Engineer: The binder covers several strands and neighbouring loops of a DUF4440 domain-containing protein.

The target is MKSLVLGLLCASLACTSFANNDQQQLEEKVSALRSAMIEGDRKALLALSAPQLSYGHSSGTMEDQAAFVEKIASGKSDFVTMDLREQTITISGDTALVRHNLKADIKDGGVPNTIELGILLVWQKQAGDWKLLARQAFKFPPKN

The starting minibinder is GEEQFRKDLEEAQRLLAEYMQSEDEEERQRLYEQIREVLYRLKEFILENGEEVMDPETAADSYQFMQQFLDKPDKGNANDLYNYLFVDI

The predicted pose of the binder on its target:
Amino acid sequence: MKSLVLGLLCASLACTSFANNDQQQLEEKVSALRSAMIEGDRKALLALSAPQLSYGHSSGTMEDQAAFVEKIASGKSDFVTMDLREQTITISGDTALVRHNLKADIKDGGVPNTIELGILLVWQKQAGDWKLLARQAFKFPPKN
Amino acid sequence: GEEQFRKDLEEAQRLLAEYMQSEDEEERQRLYEQIREVLYRLKEFILENGEEVMDPETAADSYQFMQQFLDKPDKGNANDLYNYLFVDI
């Protein structure tokens, strides 16, 4: 009886520690993605994203990993600032859903602008590392 | 037709970008008058051609952003309209 109780306690503690580690890793990955997008860091963008990336723009245009990285790294889509608000992370096995509201100063095609969008990120653990598998941006309706 | 609609979209984009970047109130007033004319043409074409041009929900949102700028012309409302119509990130 005493050995069974000890076994249960150890298993419970391990499960708790493992779950908290994934949450922290995903928060760090989102922060790294934010920084890479602001800086136009081609190497970081490639490292953070999956080769299978599906990048959905706010108008519904879809791009793959190569197109996304090139557009950000070339400065065609320039995030000058990026404020991520109301972030939530939901983990289901090797899949994670991250949602946040993005407020950003941008230069899109060289035109300065301030934008607010809703963002869904889908992360997948590939060979032990969380990779961005999908991003979908969507426009908010007019305020009033 | 469709060629003119595309040209009007390009003109609206250019004029709104100039409006948002202008430091001169008199220039912005002249730009406002030109933007208003283009937005009326865009609204008329979308209304006449319906879902072939734009889905109804996007059209309704577009009209509301246009009306907010037309009612209160300022850089903030120009920015919001520009974002909705032209920014794709």

Analyst: Its third helix lies along the target's proline-rich tail, its fourth meets the strand around target N113, and its C-terminal loop reaches target H57 and F79. Structures and outcomes here are computed, with no experiment behind them.

Engineer: The starting design is our parent. What about Q68N, in helix 3, where glutamine hydrogen-bonds to the target's K143 backbone?

Analyst: It ranks about the same. The shorter asparagine only grazes K143, so that bond seems dispensable.

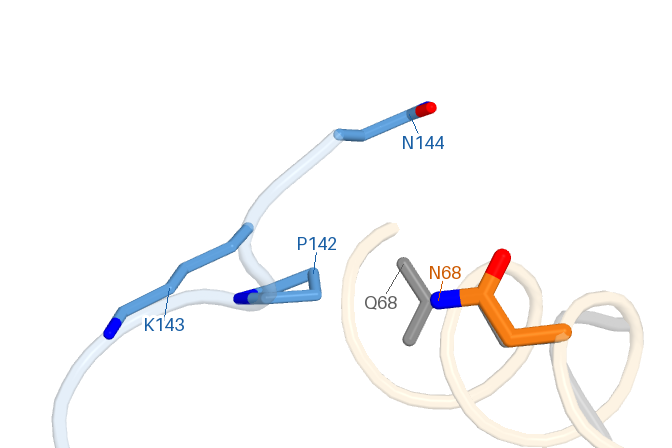
Q68N near target P142, K143 and N144, with the old side chain gray, the new one orange and target residues blue. Only one of the repeated predictions is pictured each time, with dashes for its possible hydrogen bonds; a bond that most other predictions lack is treated as absent in the text.

Engineer: Y19F+D55P edits helix 1 and a loop. Neither residue holds steady contact with the target.

Analyst: Predicted affinity is essentially unchanged. The replacements also stay off the interface, and although binder N79 and N83 lose hydrogen bonds to target N113, no cost shows.

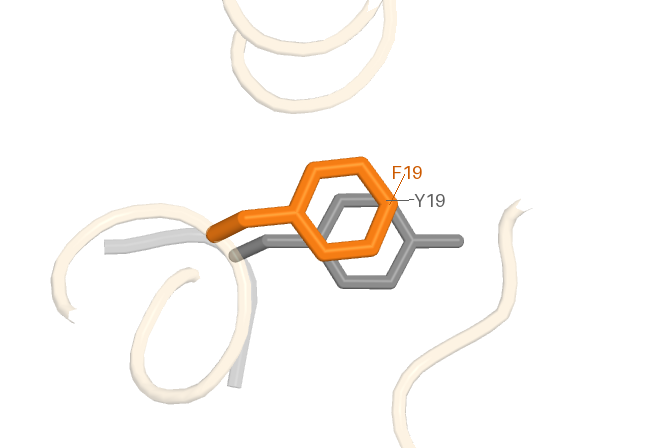
Y19F, with no target residue close enough to draw.

Engineer: And Q64E+N83D? Q64 touches target P142. N83, in helix 4, bonds to target N113 and the T114 backbone, touches I115, and bonds through its own backbone to K139.

Analyst: This mutant ranks worse. E64 still touches P142, but D83 loses the N113 and T114 bonds. Aspartate lacks asparagine's side-chain hydrogen donor, which may matter, though either edit could be responsible.

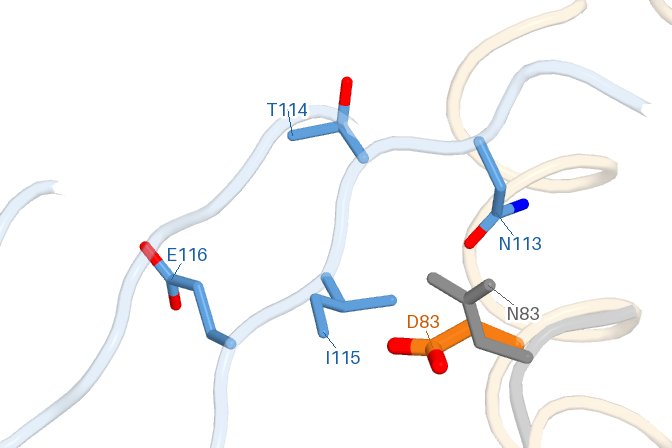
N83D beside target N113, T114, I115 and E116.

Engineer: I89V shortens the last residue, which nestles against target F79, I106 and L117 and bonds through its backbone to S58.

Analyst: It is level with the parent by the score. Valine keeps S58 and F79, trading I106 and L117 for I115. Isoleucine's exact shape appears unnecessary.

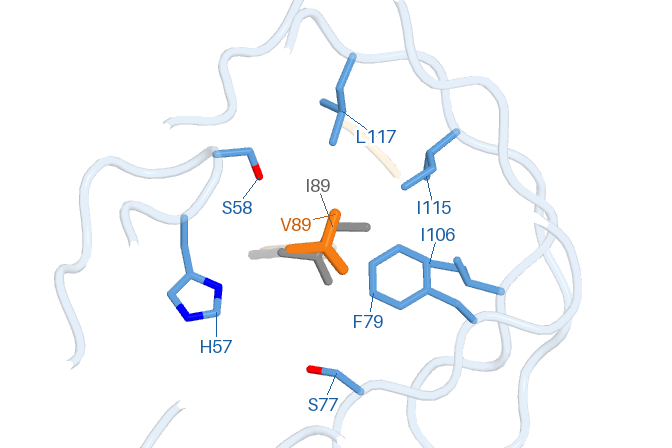
I89V among target S58, F79, I106, I115 and L117.

Engineer: Q21E+V87I? In helix 1, Q21 rests against target P112. In the terminal loop, V87 touches target I106 and I115, and its backbone bonds to K139.

Analyst: The pair is predicted to weaken binding. E21 only brushes V111 and P112, while I87 gains D108 but loses I115 and the K139 bond. Extra bulk may displace the loop, but the edits' effects can't be separated.

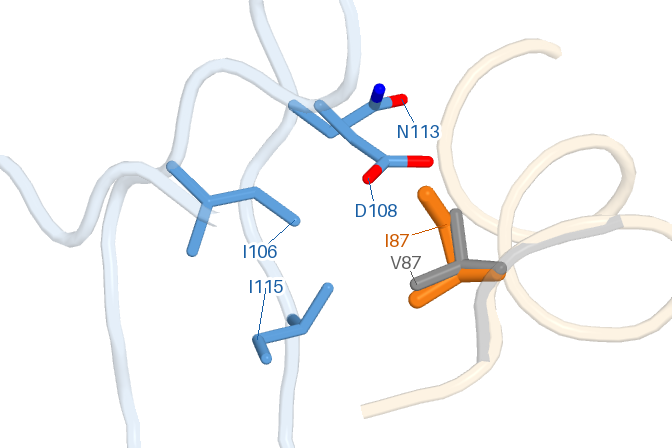
V87I with target I106, D108, N113 and I115.

Engineer: F45Y+F65Y adds hydroxyls. F45, in helix 2, has no lasting target contact; F65, in helix 3, lies against target P141 and P142.

Analyst: The mutant is inferior by the score. Y45 stays off the interface, while Y65 bonds to the target's F140 backbone and loses P141. That makes position 65 the likelier cause.

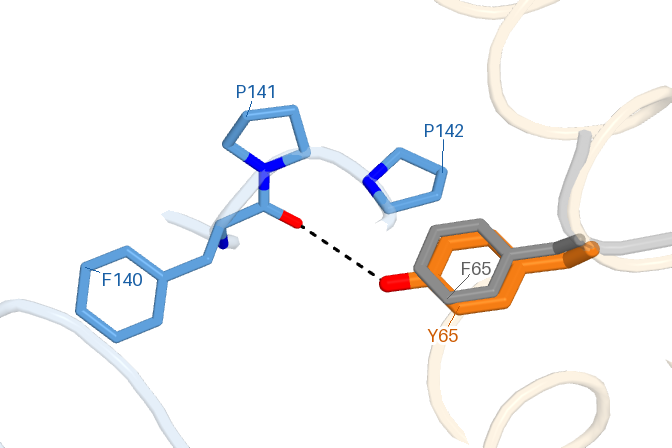
F65Y beside target F140, P141 and P142.

Engineer: What does Y82S do? That helix 4 tyrosine leans on target V111.

Analyst: Predicted affinity is far lower, and the binder has no reliable placement. Serine probably cannot replace the broad ring covering that hydrophobic valine.

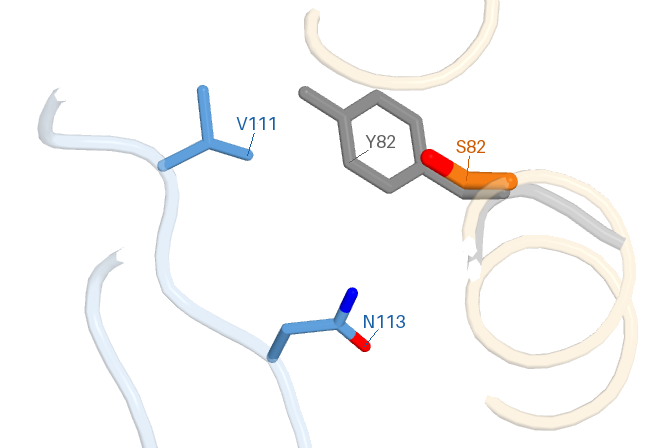
Y82S laid onto the parent's pose, near target V111 and N113.

Engineer: Take D88Y+I89Y. In the terminal loop, D88 touches and hydrogen-bonds to target H57 and S59, and also bonds to T61. I89 contacts target S58, F79, I106 and L117.

Analyst: It ranks far worse, with no trustworthy docked structure. Adjacent aromatic rings may crowd this site while removing aspartate's bonds, but neither edit can be blamed alone.

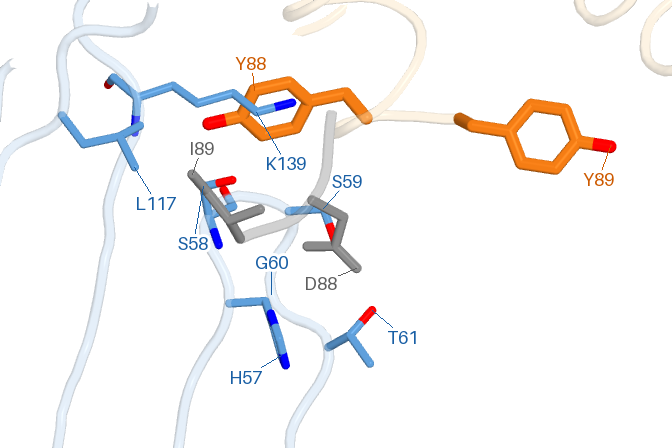
D88Y+I89Y laid onto the parent's pose, near target H57, S58, S59, T61 and L117.

Engineer: D88R reverses the charge facing target H57, S59 and T61.

Analyst: Binding is predicted to weaken. Arginine keeps the backbone bond to H57 and touches S59, but the S59 and T61 bonds disappear. Those hydroxyl-bearing residues seem to prefer a short hydrogen-bond acceptor.

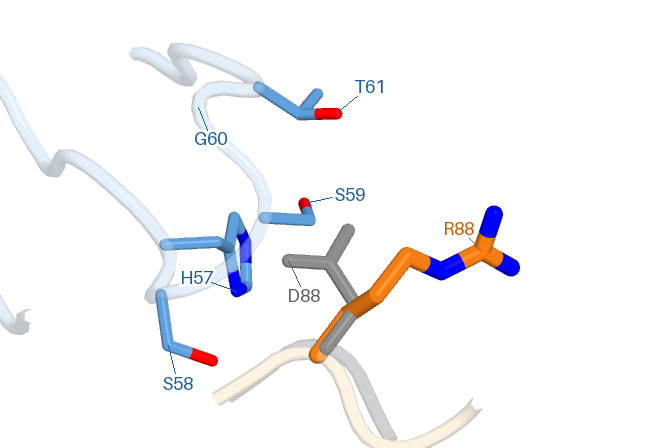
D88R beside target H57, S59 and T61.

Engineer: How about N79Y? This helix 4 asparagine bonds to target N113 and the T114 backbone.

Analyst: It ranks worse, and the binding pose is uncertain. A bulky ring plausibly fits poorly where a small amide meets the strand.

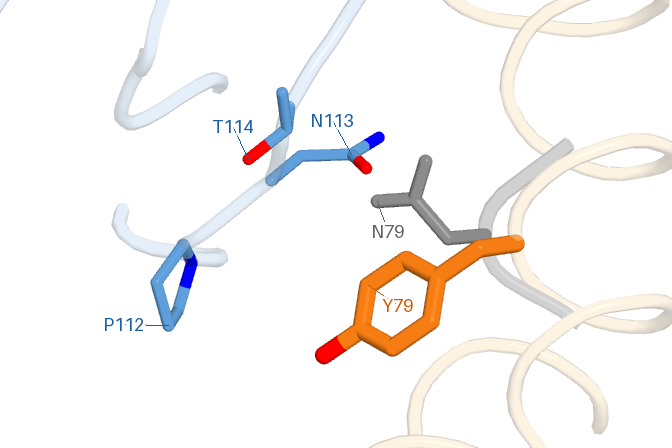
N79Y near target P112, N113 and T114.

Engineer: D61E+N83E? D61, in helix 3, touches target P141 and P142; N83 engages target N113, T114, I115 and K139.

Analyst: The mutant is far inferior by the score, and no convincing complex emerges. A longer, charged residue at 83 may suit the strand badly, though D61E could contribute.

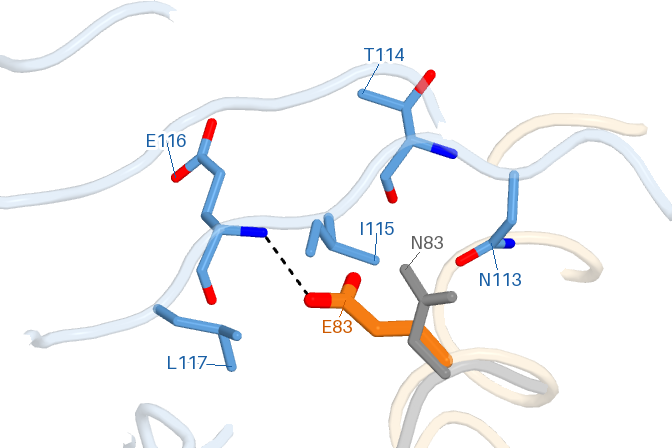
N83E near target N113, T114, I115 and E116.

Engineer: F65H+N83Y changes the ring against target P141 and P142, and the amide against target N113 and T114.

Analyst: Predicted affinity is much lower, without a dependable pose. Histidine offers the prolines a more polar face and tyrosine may crowd the strand; either might be enough.

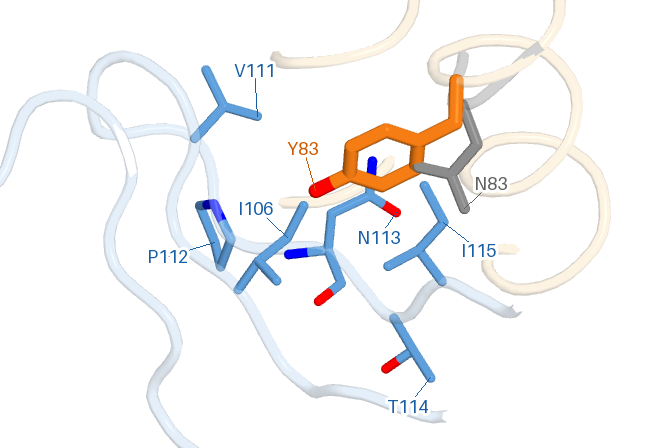
N83Y laid onto the parent's pose, near target N113, T114 and I115.

Engineer: D88A removes the carboxylate beside target H57, S59 and T61.

Analyst: That ranks worse. Alanine makes only glancing contact with target H57, S58, S59 and D108. Since small and large replacements both fall short, aspartate's hydrogen bonds probably matter.

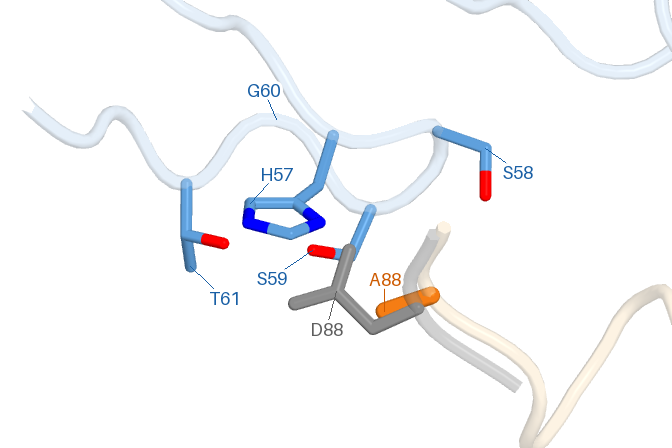
D88A beside target H57, S58, S59 and T61.

Engineer: And F65Y alone, at the contact with target P141 and P142?

Analyst: It is predicted to weaken binding, so F45Y isn't needed to explain the earlier drop. Tyrosine again gains the F140 backbone bond and loses P141. Nonpolar contact with the prolines seems worth more than that bond.

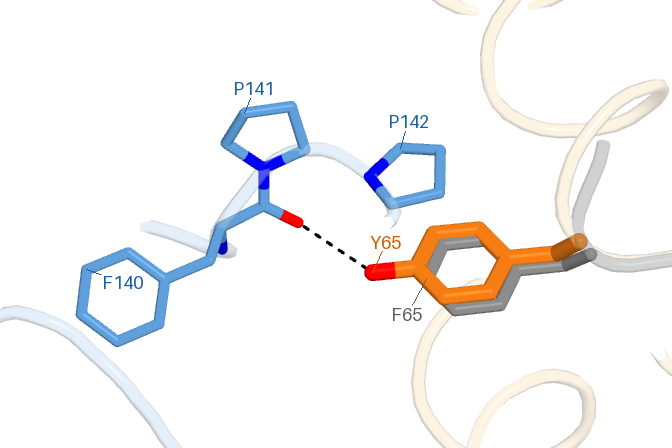
F65Y against target F140, P141 and P142.

Engineer: Q21E+Y84F? Q21 touches target P112. Y84, in helix 4, lies against target K139 and bonds to it through the backbone.

Analyst: This is inferior by the score. Both replacements keep those contacts, so local contacts don't explain it. Elsewhere, binder N79, N83 and D88 lose bonds to target N113, K139 and T61, respectively.

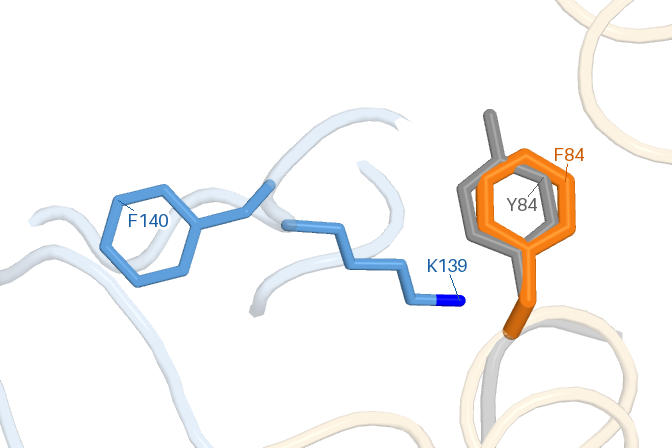
Y84F beside target K139 and F140.

Engineer: I89K puts a charge where isoleucine meets target S58, F79, I106 and L117.

Analyst: It ranks better and becomes the parent. Lysine forms a salt bridge with target D108 and a hydrogen bond to S77, while touching F79, I106 and I115. Its backbone bonds to H57, S58 and R135. The site apparently suits a greasy stem with a positive tip.

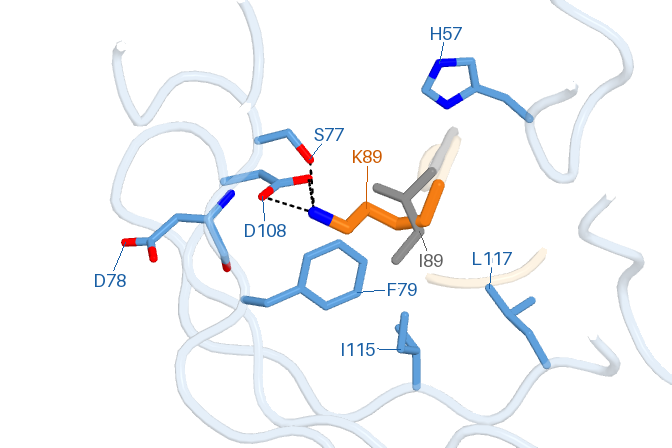
I89K among target H57, S77, F79, D108 and I115.

Engineer: On that parent, what about N83S+L85M, both in helix 4? N83 engages target N113, T114, I115 and K139; L85 has no consistent target contact.

Analyst: Predicted affinity is far higher, and both edits carry into the new parent. S83 keeps the N113 and T114 bonds but gives up I115 and K139, while M85 just skims K139. A smaller, neutral polar residue may seat the helix better, but the contacts don't explain so large a gain, and neither edit is isolated.

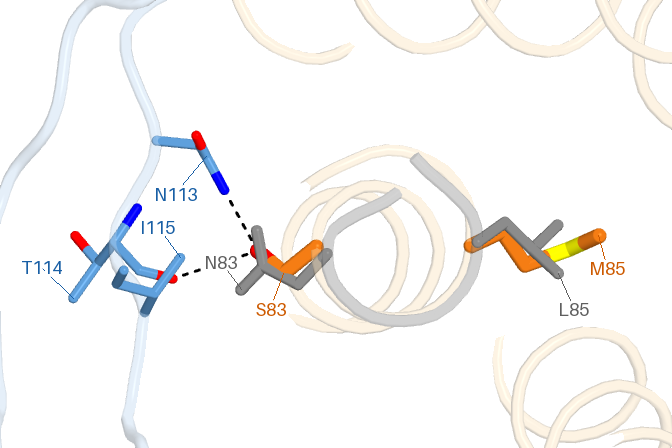
N83S+L85M with target N113, T114 and I115.

Engineer: Q21R+Y84Q changes the residues against target P112 and K139.

Analyst: It ranks far worse than the new parent. R21 still touches P112; Q84 keeps its backbone bond to K139 but no longer lies against it. Binder D61 and F65 also lose target P141. The missing ring may loosen the hold on the tail, though Q21R could share the blame.

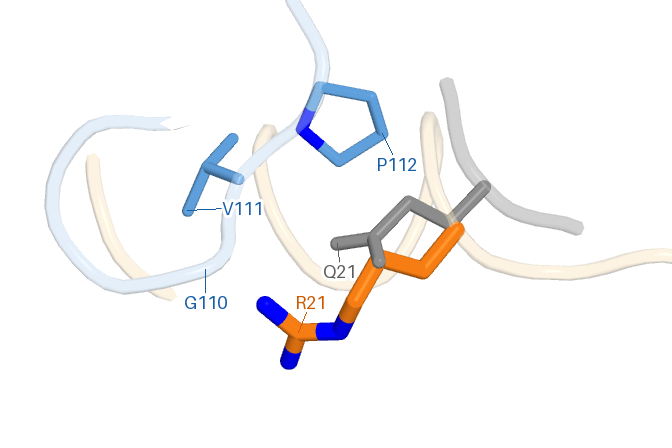
Q21R near target G110, V111 and P112.

Engineer: K89R keeps the charge. The lysine pairs with target D108, bonds to S77 and touches F79, I106 and I115.

Analyst: Predicted affinity is lower. Arginine retains the salt bridge and those other contacts, so the reason is unclear. Binder D88 loses its bond to target T61 while gaining one to S59, perhaps because the broader tip shifts the loop.

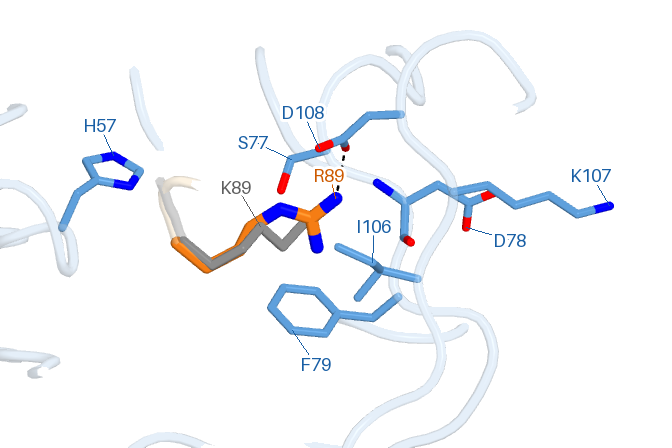
K89R among target S77, F79, I106 and D108.

Engineer: Which design comes out best?

Analyst: The one carrying N83S+L85M+I89K. It ranks far better than the start, with a confidently predicted interface.

Its sequence is GEEQFRKDLEEAQRLLAEYMQSEDEEERQRLYEQIREVLYRLKEFILENGEEVMDPETAADSYQFMQQFLDKPDKGNANDLYSYMFVDK

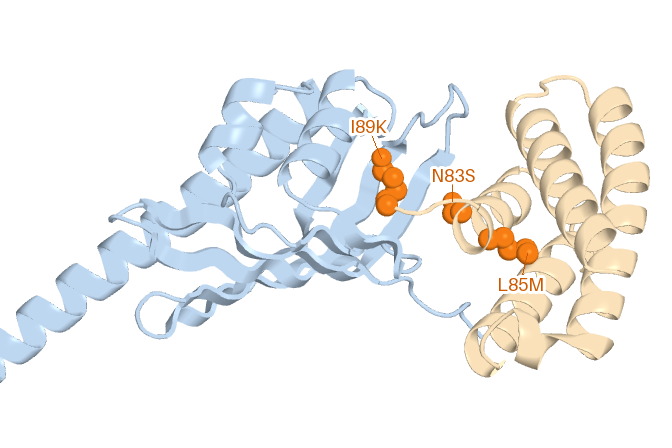
The final complex, with the target pale blue, the binder pale orange and side chains that differ from the start as orange spheres.

Engineer: What does this target want from a binder?

Analyst: The predictions favor a terminal loop with aspartate at 88, bonding to target S59 and T61, and lysine at 89, reaching past the hydrophobic F79 and I106 to D108. Along the target's N113 and T114, they favor small, neutral hydrogen-bonding residues: asparagine at binder 79 and serine at 83, the latter seen only together with M85. They also favor rings over nonpolar surface: binder Y82 on target V111, F65 on the tail prolines and, less certainly, Y84 along K139.

They disfavor removing the ring at 82 or the carboxylate at 88, adding a hydroxyl at 65, placing tyrosine at 79, and swapping lysine for arginine at 89. Acidic or bulky residues at 83 and charges at 21 also look unfavorable, though that evidence comes only from paired edits.